# Designing a nanobody against a DUF2007 domain-containing protein

The target is a DUF2007 domain-containing protein from Eubacteriales.

Target sequence: MTQYCNRCCLPFDGECCPVCGRKNAKQIGPNDLCFLTEKEQLWSGMLADVLNQQKIPFVQKNVFGAGMAMKIGLMNERIRFYVFYGHLAEAKMIVDELFSPLSEE

Starting nanobody, numbered sequentially along the chain: EVQLVESGGGLVQAGESLRLSCAASGSDSEPHFSGWYRQPPGKQREGVAAINGYDREAYAESVKGRFAISKANAKNTVYLQMNSLRPEDTAVYYCKVLILSKFYWGQGTQVTVSS

Predicted complex (target, then binder):
């Protein structure tokens, strides 16, 4: 049921990847690398440290935002985080806790 | 059974300083992460500053250079020194800590900065 798009690093349900439109790339497995989140440099180091402390292996990649390419010095550089599918749910909970607003208003 | 107690909030004039404290009780373990968040009136809560077990610090851009986070490990307490306060810093400030594998929130403390 849950499939994996290796181009977008995404698990998905349905006929095709919601990002790139490719069909039926493969069934997802626990060792498929999945996009977790993208954070600005301010908080990316904090997330990396927490993931390490919680023993969750991850990969990070630098990405420059298109709208920030013209700024002097540091563009609002963004860091993309990827984790193996077997850790994705756990890693998402950590991201939600670090960055979500309070649930009750 | 972990409890977080924030203190140090209040009413101050712009340009003045406050120091917030968040003391954790009910656990022998030190936090892996301690952070301050604030909710301005009518807005969503936002991250302000954080410090972790490796002493890495992170700050929101709007407070960088004015606020400083620190901790006293022996007391399981995290502090937020807020200098050069502005009316836009008015908010309820919350601490959040990660102890072992659980996150805990404090009850919040009001900071009001008048012009």
């Amino acid at each position: 049921m849950t499939q994996y798009c290796n181009r977008c690093c995404l698990p998905f349900d349905g006929e095709c990847c919601p990002v790139c439109g490719r069909k039926n790339a493969k069934q997802i497995g626990p060792n498929d690398l999945c996009f977790l989140t993208e954070k600005e440099q301010l908080w990316s180091g904090m997330l990396a440290d927490v993931l390490n402390q919680q023993k969750i292996p991850f990969v990070q990649k630098n990405v420059f935002g298109a709208g920030m390419a013209m700024k002097i010095g540091l563009m609002n550089e963004r860091i993309r985080f990827y984790v193996f599918y077997g850790h994705l749910a756990e890693a998402k909970m950590i991201v939600d806790e670090l960055f979500s607003p309070l649930s009750e208003e | 059974e972990v409890q977080l107690v924030e203190s140090g909030g209040g009413l101050v004039q712009a340009g003045e300083s406050l120091r917030l404290s968040c003391a954790a009780s009910g656990s022998d373990s030190e936090p892996h992460f301690s952070g301050w968040y604030r909710q301005p009136p009518g807005k969503q809560r936002e991250g302000v500053a954080a410090i972790n077990g490796y002493d890495r610090e992170a700050y929101a851009e709007s407070v960088k250079g004015r606020f400083a986070i620190s901790k006293a490990n022996a007391k399981n307490t995290v502090y937020l020194q807020m200098n050069s306060l502005r009316p836009e810093d008015t908010a309820v400030y919350y601490c959040k800590v990660l102890i072992l594998s659980k996150f805990y929130w404090g009850q919040g403390t009001q900071v009001t900065v008048s012009s």

All structures and binding effects described here are computed, and none has been measured.

Round 1. F33L/Y54L replaces aromatic residues in the nanobody's CDR1 and CDR2 with leucine. The starting design has no reliable pose, so neither has known contacts. The variant is a poorer predicted binder and also lacks a pose, leaving the result unexplained. The starting design remains the running best.

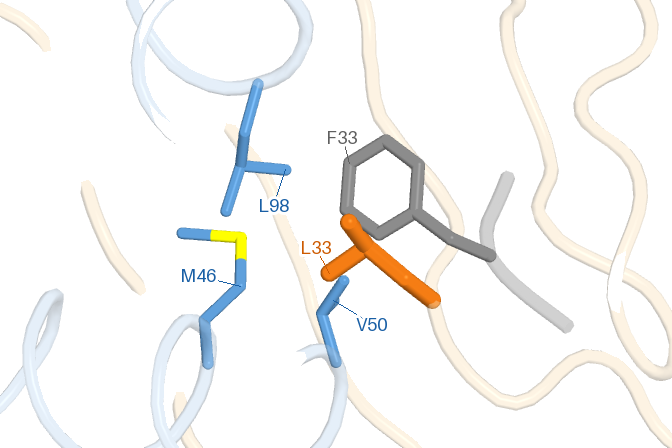
F33L near target Met46, Val50 and Leu98, with the old side chain gray, the new one orange and target residues blue. These views use one predicted model apiece and draw its polar contacts as dashes; the text goes by what most predictions agree on, which may be fewer bonds.

Round 2. N52T changes a CDR2 asparagine, again without known contacts. The calculation favors it, and it becomes the running best. A defined pose emerges, with Thr52 resting against target Met46 and Asp49 and hydrogen-bonding to Asp49. Threonine probably suits this spot because it offers both a methyl group for packing and a hydroxyl for the carboxylate.

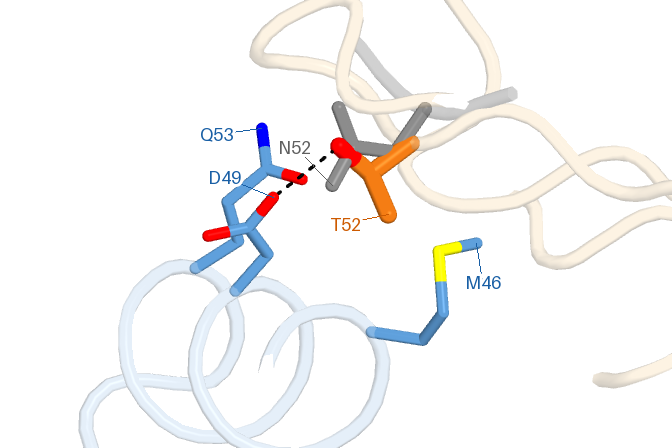
N52T with target Met46, Asp49 and Gln53.

Round 3. F33Y/K96Y alters Phe33, which contacts target Met46, Val50 and Leu98, and CDR3 Lys96, which binds target Glu97 through a salt bridge and a backbone hydrogen bond. The predicted effect is strongly negative, and the pair is discarded. No reliable pose survives. Losing the charge pair or adding a hydroxyl to a hydrophobic patch could each be responsible.

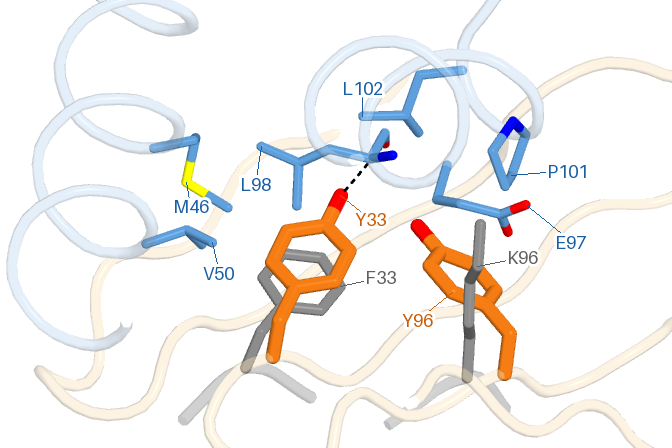
F33Y/K96Y with target Met46, Val50, Glu97 and Leu98.

Round 4. A50S/T52N changes CDR2 Ala50, which grazes target Met46, and Thr52, the partner of target Met46 and Asp49. The variant is strongly disfavored by the calculation and is dropped. The pose dissolves, consistent with the preference for threonine in round 2, although the serine's share is unknown.

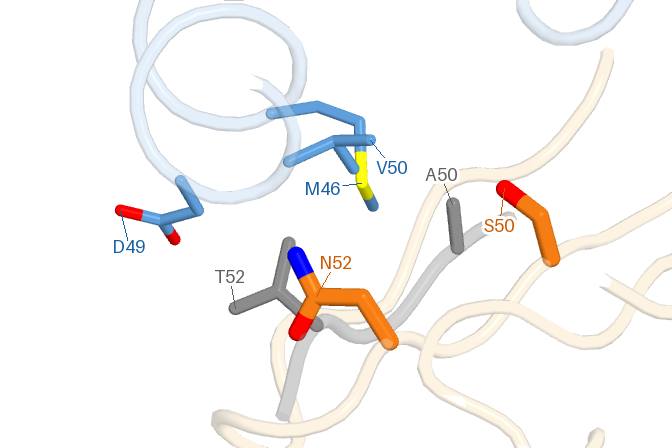
A50S/T52N with target Met46, Asp49 and Val50.

Round 5. L98S/S101K changes two CDR3 residues that meet target Gln54, Leu98 by packing and Ser101 by a hydrogen bond. The pair is predicted to destabilize the complex and is not kept. Lys101 gains a salt bridge to target Glu90, but Ser98 only brushes Gln54. Hydrogen bonds from binder His32 to Gln54 and from the binder's Gly53 backbone to target Gln53 also vanish. The new charge pair apparently cannot repay these losses.

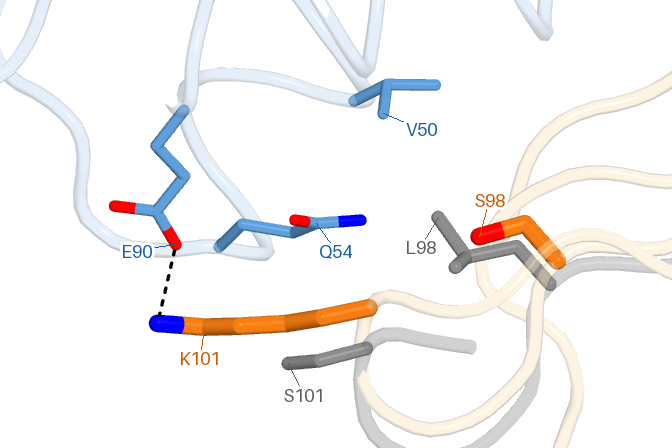
L98S/S101K with target Val50, Gln54 and Glu90.

Round 6. A58P/L100G changes CDR2 Ala58, which lies against target Trp43 and Met46, and CDR3 Leu100, which has no stable contact. This is a better predicted binder and the new running best. Pro58 keeps both partners, the Gly100 backbone hydrogen-bonds to target Gln54, and framework Tyr37 reaches target Leu98. Binder His32 and Gly53 lose their hydrogen bonds, and binder Arg56 leaves Met46. Proline may stiffen its segment while glycine lets CDR3 turn toward the target, but their contributions cannot be separated.

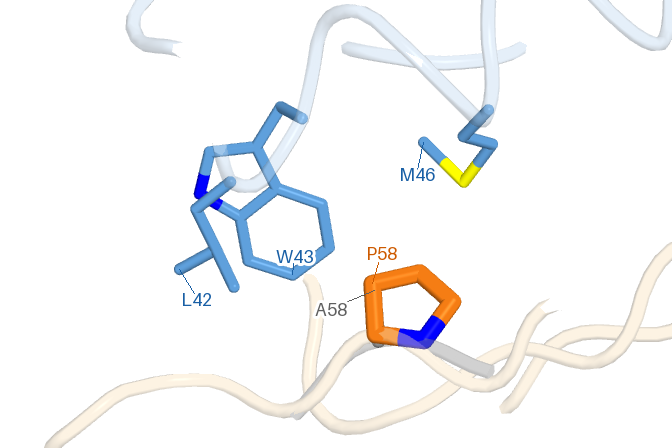
A58P with target Leu42, Trp43 and Met46.

Round 7. G53H adds a side chain to CDR2 where glycine only skims target Gln53. The predicted effect is negative, so glycine stays. His53 finds no steady partner, and binder Tyr37 loses target Leu98. In this setting the ring may disturb the fit without offering a contact in return.

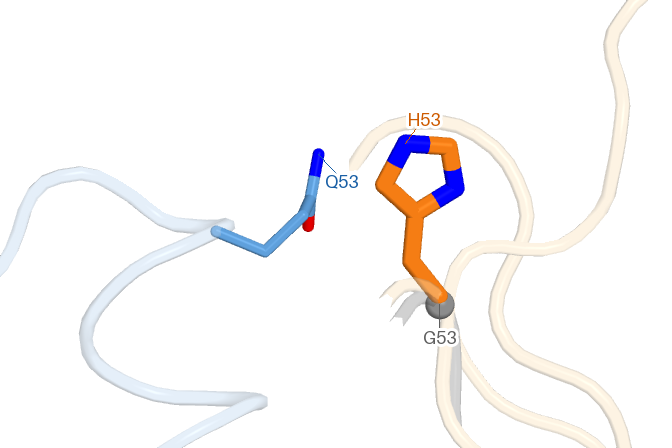
G53H with target Gln53.

Round 8. K96H/F103N changes Lys96, the salt-bridge partner of target Glu97, and CDR3 Phe103, which sits against target Glu97 and Leu98. The result is a much poorer predicted binder and is set aside. It has no dependable pose. Histidine is shorter than lysine and mostly uncharged, while asparagine offers little hydrophobic surface, so either could undermine this part of the interface.

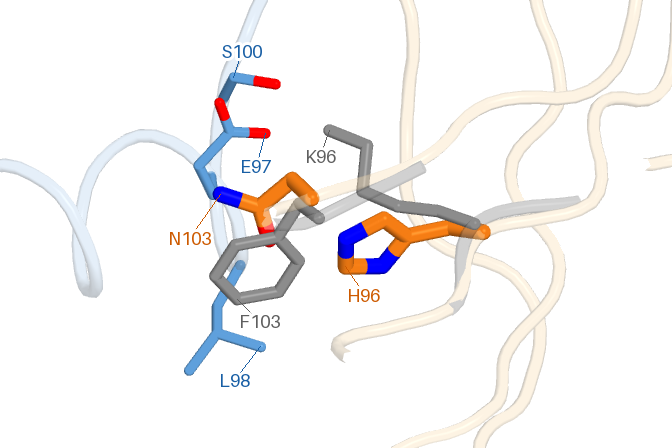
K96H/F103N, overlaid on the earlier design's pose, with target Glu97 and Leu98.

Round 9. F33W/E57T/Y59S changes Phe33, on the target's Met46, Val50 and Leu98 patch, and two CDR2 residues. Glu57 has no steady contact, and Tyr59 grazes target Leu42 and Trp43. The trio is predicted to stabilize the complex and becomes the running best. Trp33 meets the same patch, Thr57 stays free and Ser59 remains marginal, while binder Tyr37 loses its packing on target Leu98. The larger indole may cover the patch better, though no single change can take the credit.

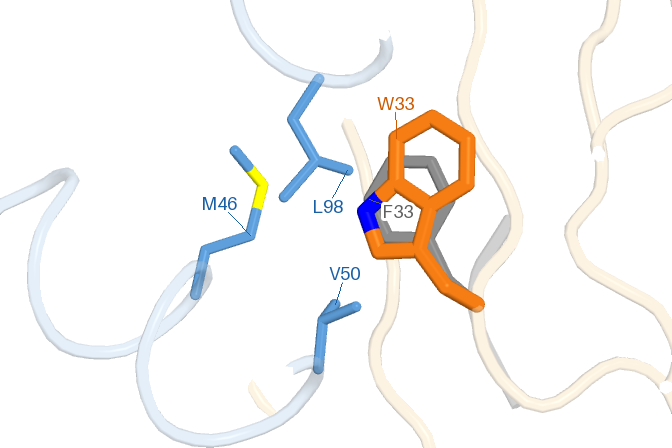
F33W with target Met46, Val50 and Leu98.

Round 10. S59Y/L98Y changes binder Ser59, at the edge of target Leu42 and Trp43, and binder Leu98, which leans on target Gln54. The calculation strongly disfavors the pair, and the running best stands. The pose is lost. Since earlier designs held a pose with Tyr59, crowding by Tyr98 is the likelier cause, but it is not tested alone.

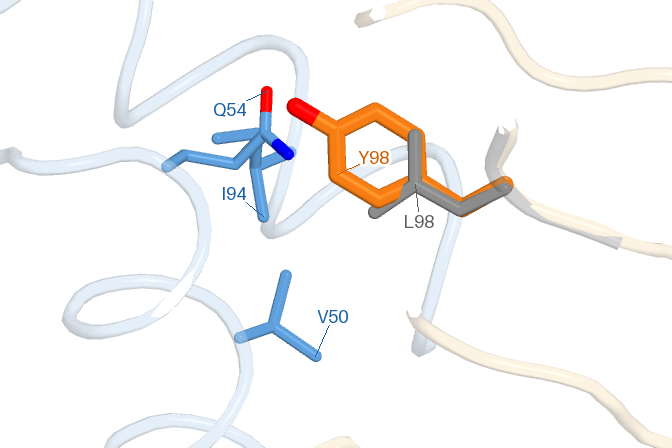
L98Y, overlaid on the earlier design's pose, with target Val50, Gln54 and Ile94.

Round 11. H32S/G53H changes CDR1 His32, which now packs against and hydrogen-bonds to target Gln53, and binder Gly53, which just reaches the same residue. The predicted effect is positive, making this the running best. Ser32 preserves both interactions, and His53 now settles against Gln53, unlike in round 7. The smaller serine may make room for the ring, although the round 9 changes could also matter.

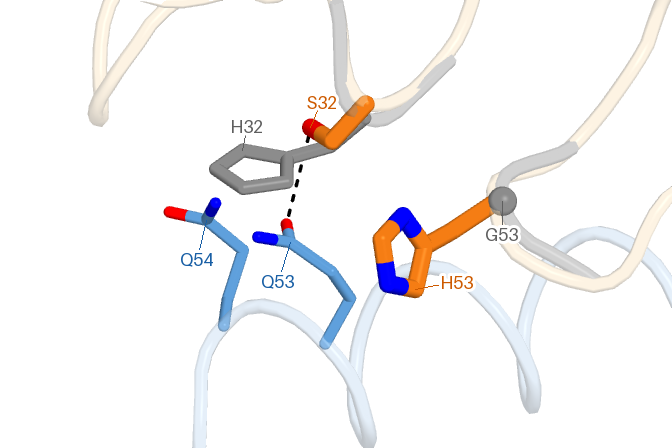
H32S/G53H with target Gln53 and Gln54.

Round 12. W33Y changes the binder ring that covers target Met46, Val50 and Leu98. The variant is a poorer predicted binder, so tryptophan is retained. Tyr33 touches the same residues, but binder Tyr54 loses its packing on target Asn52, and binder Lys96 its packing on target Glu97. A smaller ring with a polar tip probably seats the nanobody less well.

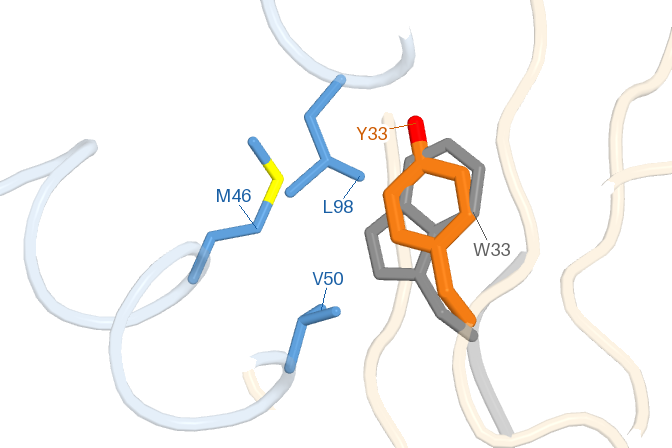
W33Y with target Met46, Val50 and Leu98.

Round 13. L98E puts a charge where binder Leu98 rests on target Gln54. The change is disfavored by the calculation and is not adopted. Glu98 keeps the packing and hydrogen-bonds to Gln54, but the binder's Gly100 backbone loses its own bond to that residue. One hydrogen bond merely replaces another, probably at the added cost of stripping water from a carboxylate.

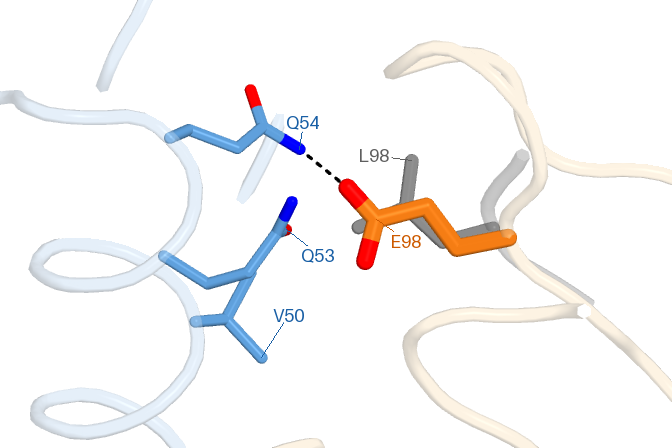
L98E with target Val50, Gln53 and Gln54.

Round 14. K102R changes a CDR3 lysine with no lasting target contact. Predicted binding is essentially unchanged, and the running best keeps lysine. Arg102 finds no partner either, so the exchange of like charges probably goes unfelt at the interface.

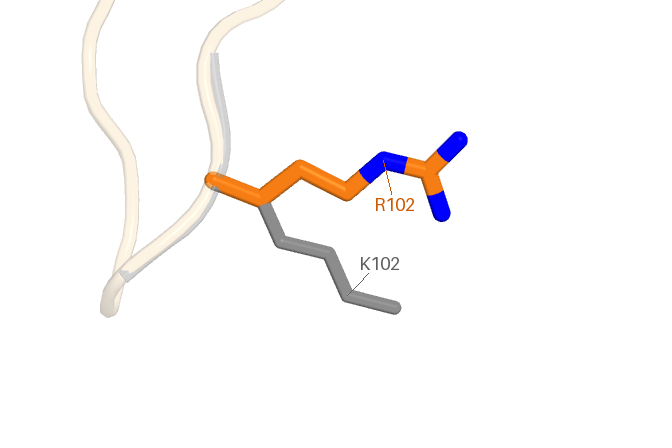
K102R, with no target residue close enough to be drawn.

Round 15. S59I enlarges binder Ser59, which lightly touches target Leu42 and Trp43. The predicted effect is about neutral, and serine stays. Ile59 makes the same glancing contacts, suggesting that this position is too peripheral to benefit from extra hydrophobic surface.

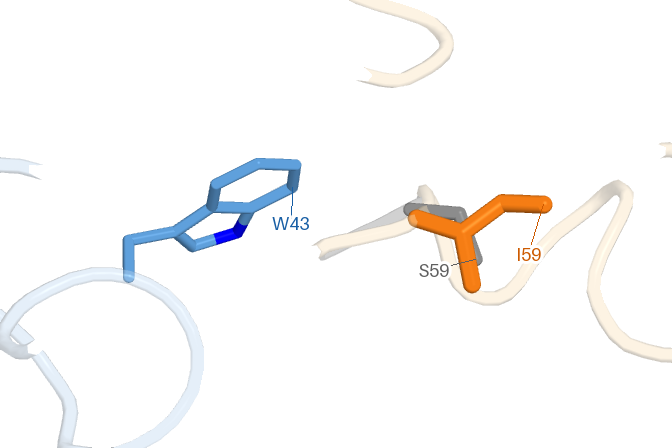
S59I with target Trp43.

Round 16. Y54I/F103Y changes binder Tyr54, which lies on target Asp49 and Asn52, and binder Phe103, which nestles among target Met93, Ile94, Glu97 and Leu98. The pair is predicted to destabilize the complex severely and is rejected. No reliable pose remains. The loss of a flat ring at 54, a hydroxyl in mostly nonpolar surroundings at 103, or both could account for this.

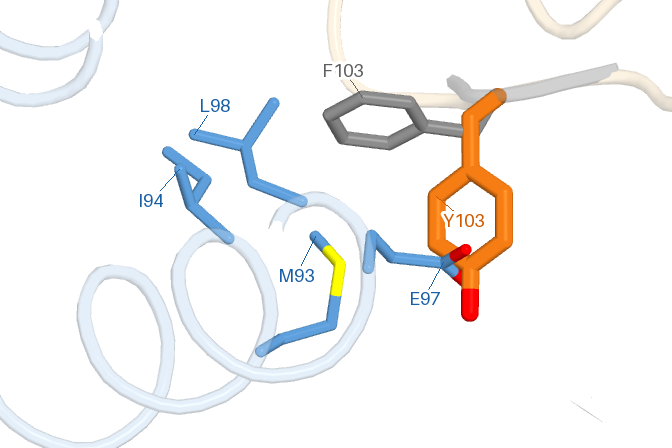
F103Y, overlaid on the earlier design's pose, with target Met93, Ile94, Glu97 and Leu98.

The best design overall comes from round 11 and carries H32S/F33W/N52T/G53H/E57T/A58P/Y59S/L100G. It is a far better predicted binder than the start, with an interface modelled at moderate confidence.

Final nanobody: EVQLVESGGGLVQAGESLRLSCAASGSDSEPSWSGWYRQPPGKQREGVAAITHYDRTPSAESVKGRFAISKANAKNTVYLQMNSLRPEDTAVYYCKVLIGSKFYWGQGTQVTVSS

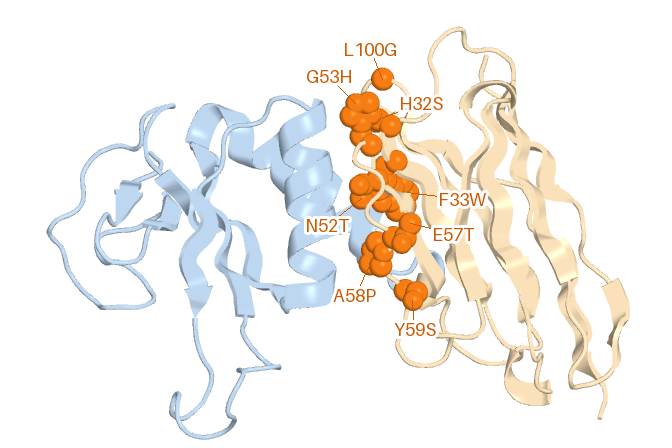
The final complex, with the target pale blue, the binder pale orange and side chains that differ from the start shown as orange spheres.

The predictions favor a binder that spans two helical stretches of the target, Leu42 to Gln54 and Met93 to Leu98, with hydrophobic packing at the center. Binder position 33 suits a large aromatic residue over target Met46, Val50 and Leu98, with tryptophan preferred to tyrosine. Binder Phe103 covers target Met93, Ile94 and Leu98, while binder Pro58 rests on target Trp43 and Met46.

Around this core, the favored design matches the target's polar groups. Target Asp49 takes a hydrogen bond from Thr52, a salt bridge from Arg56 and packing from Tyr54, and target Glu97 pairs with Lys96. Target Gln53 is met by a small hydroxyl residue at binder position 32 together with histidine at 53, and target Gln54 by the binder's Leu98 and Gly100 backbone.

The calculations argue against asparagine at binder position 52, glutamate at 98, and histidine at 53 in the His32 background tested. Replacing Tyr54, Lys96 or Phe103, or putting serine or tyrosine at 98, also looks risky, though that evidence comes only from paired changes. The single changes tried at binder positions 59 and 102 make little predicted difference.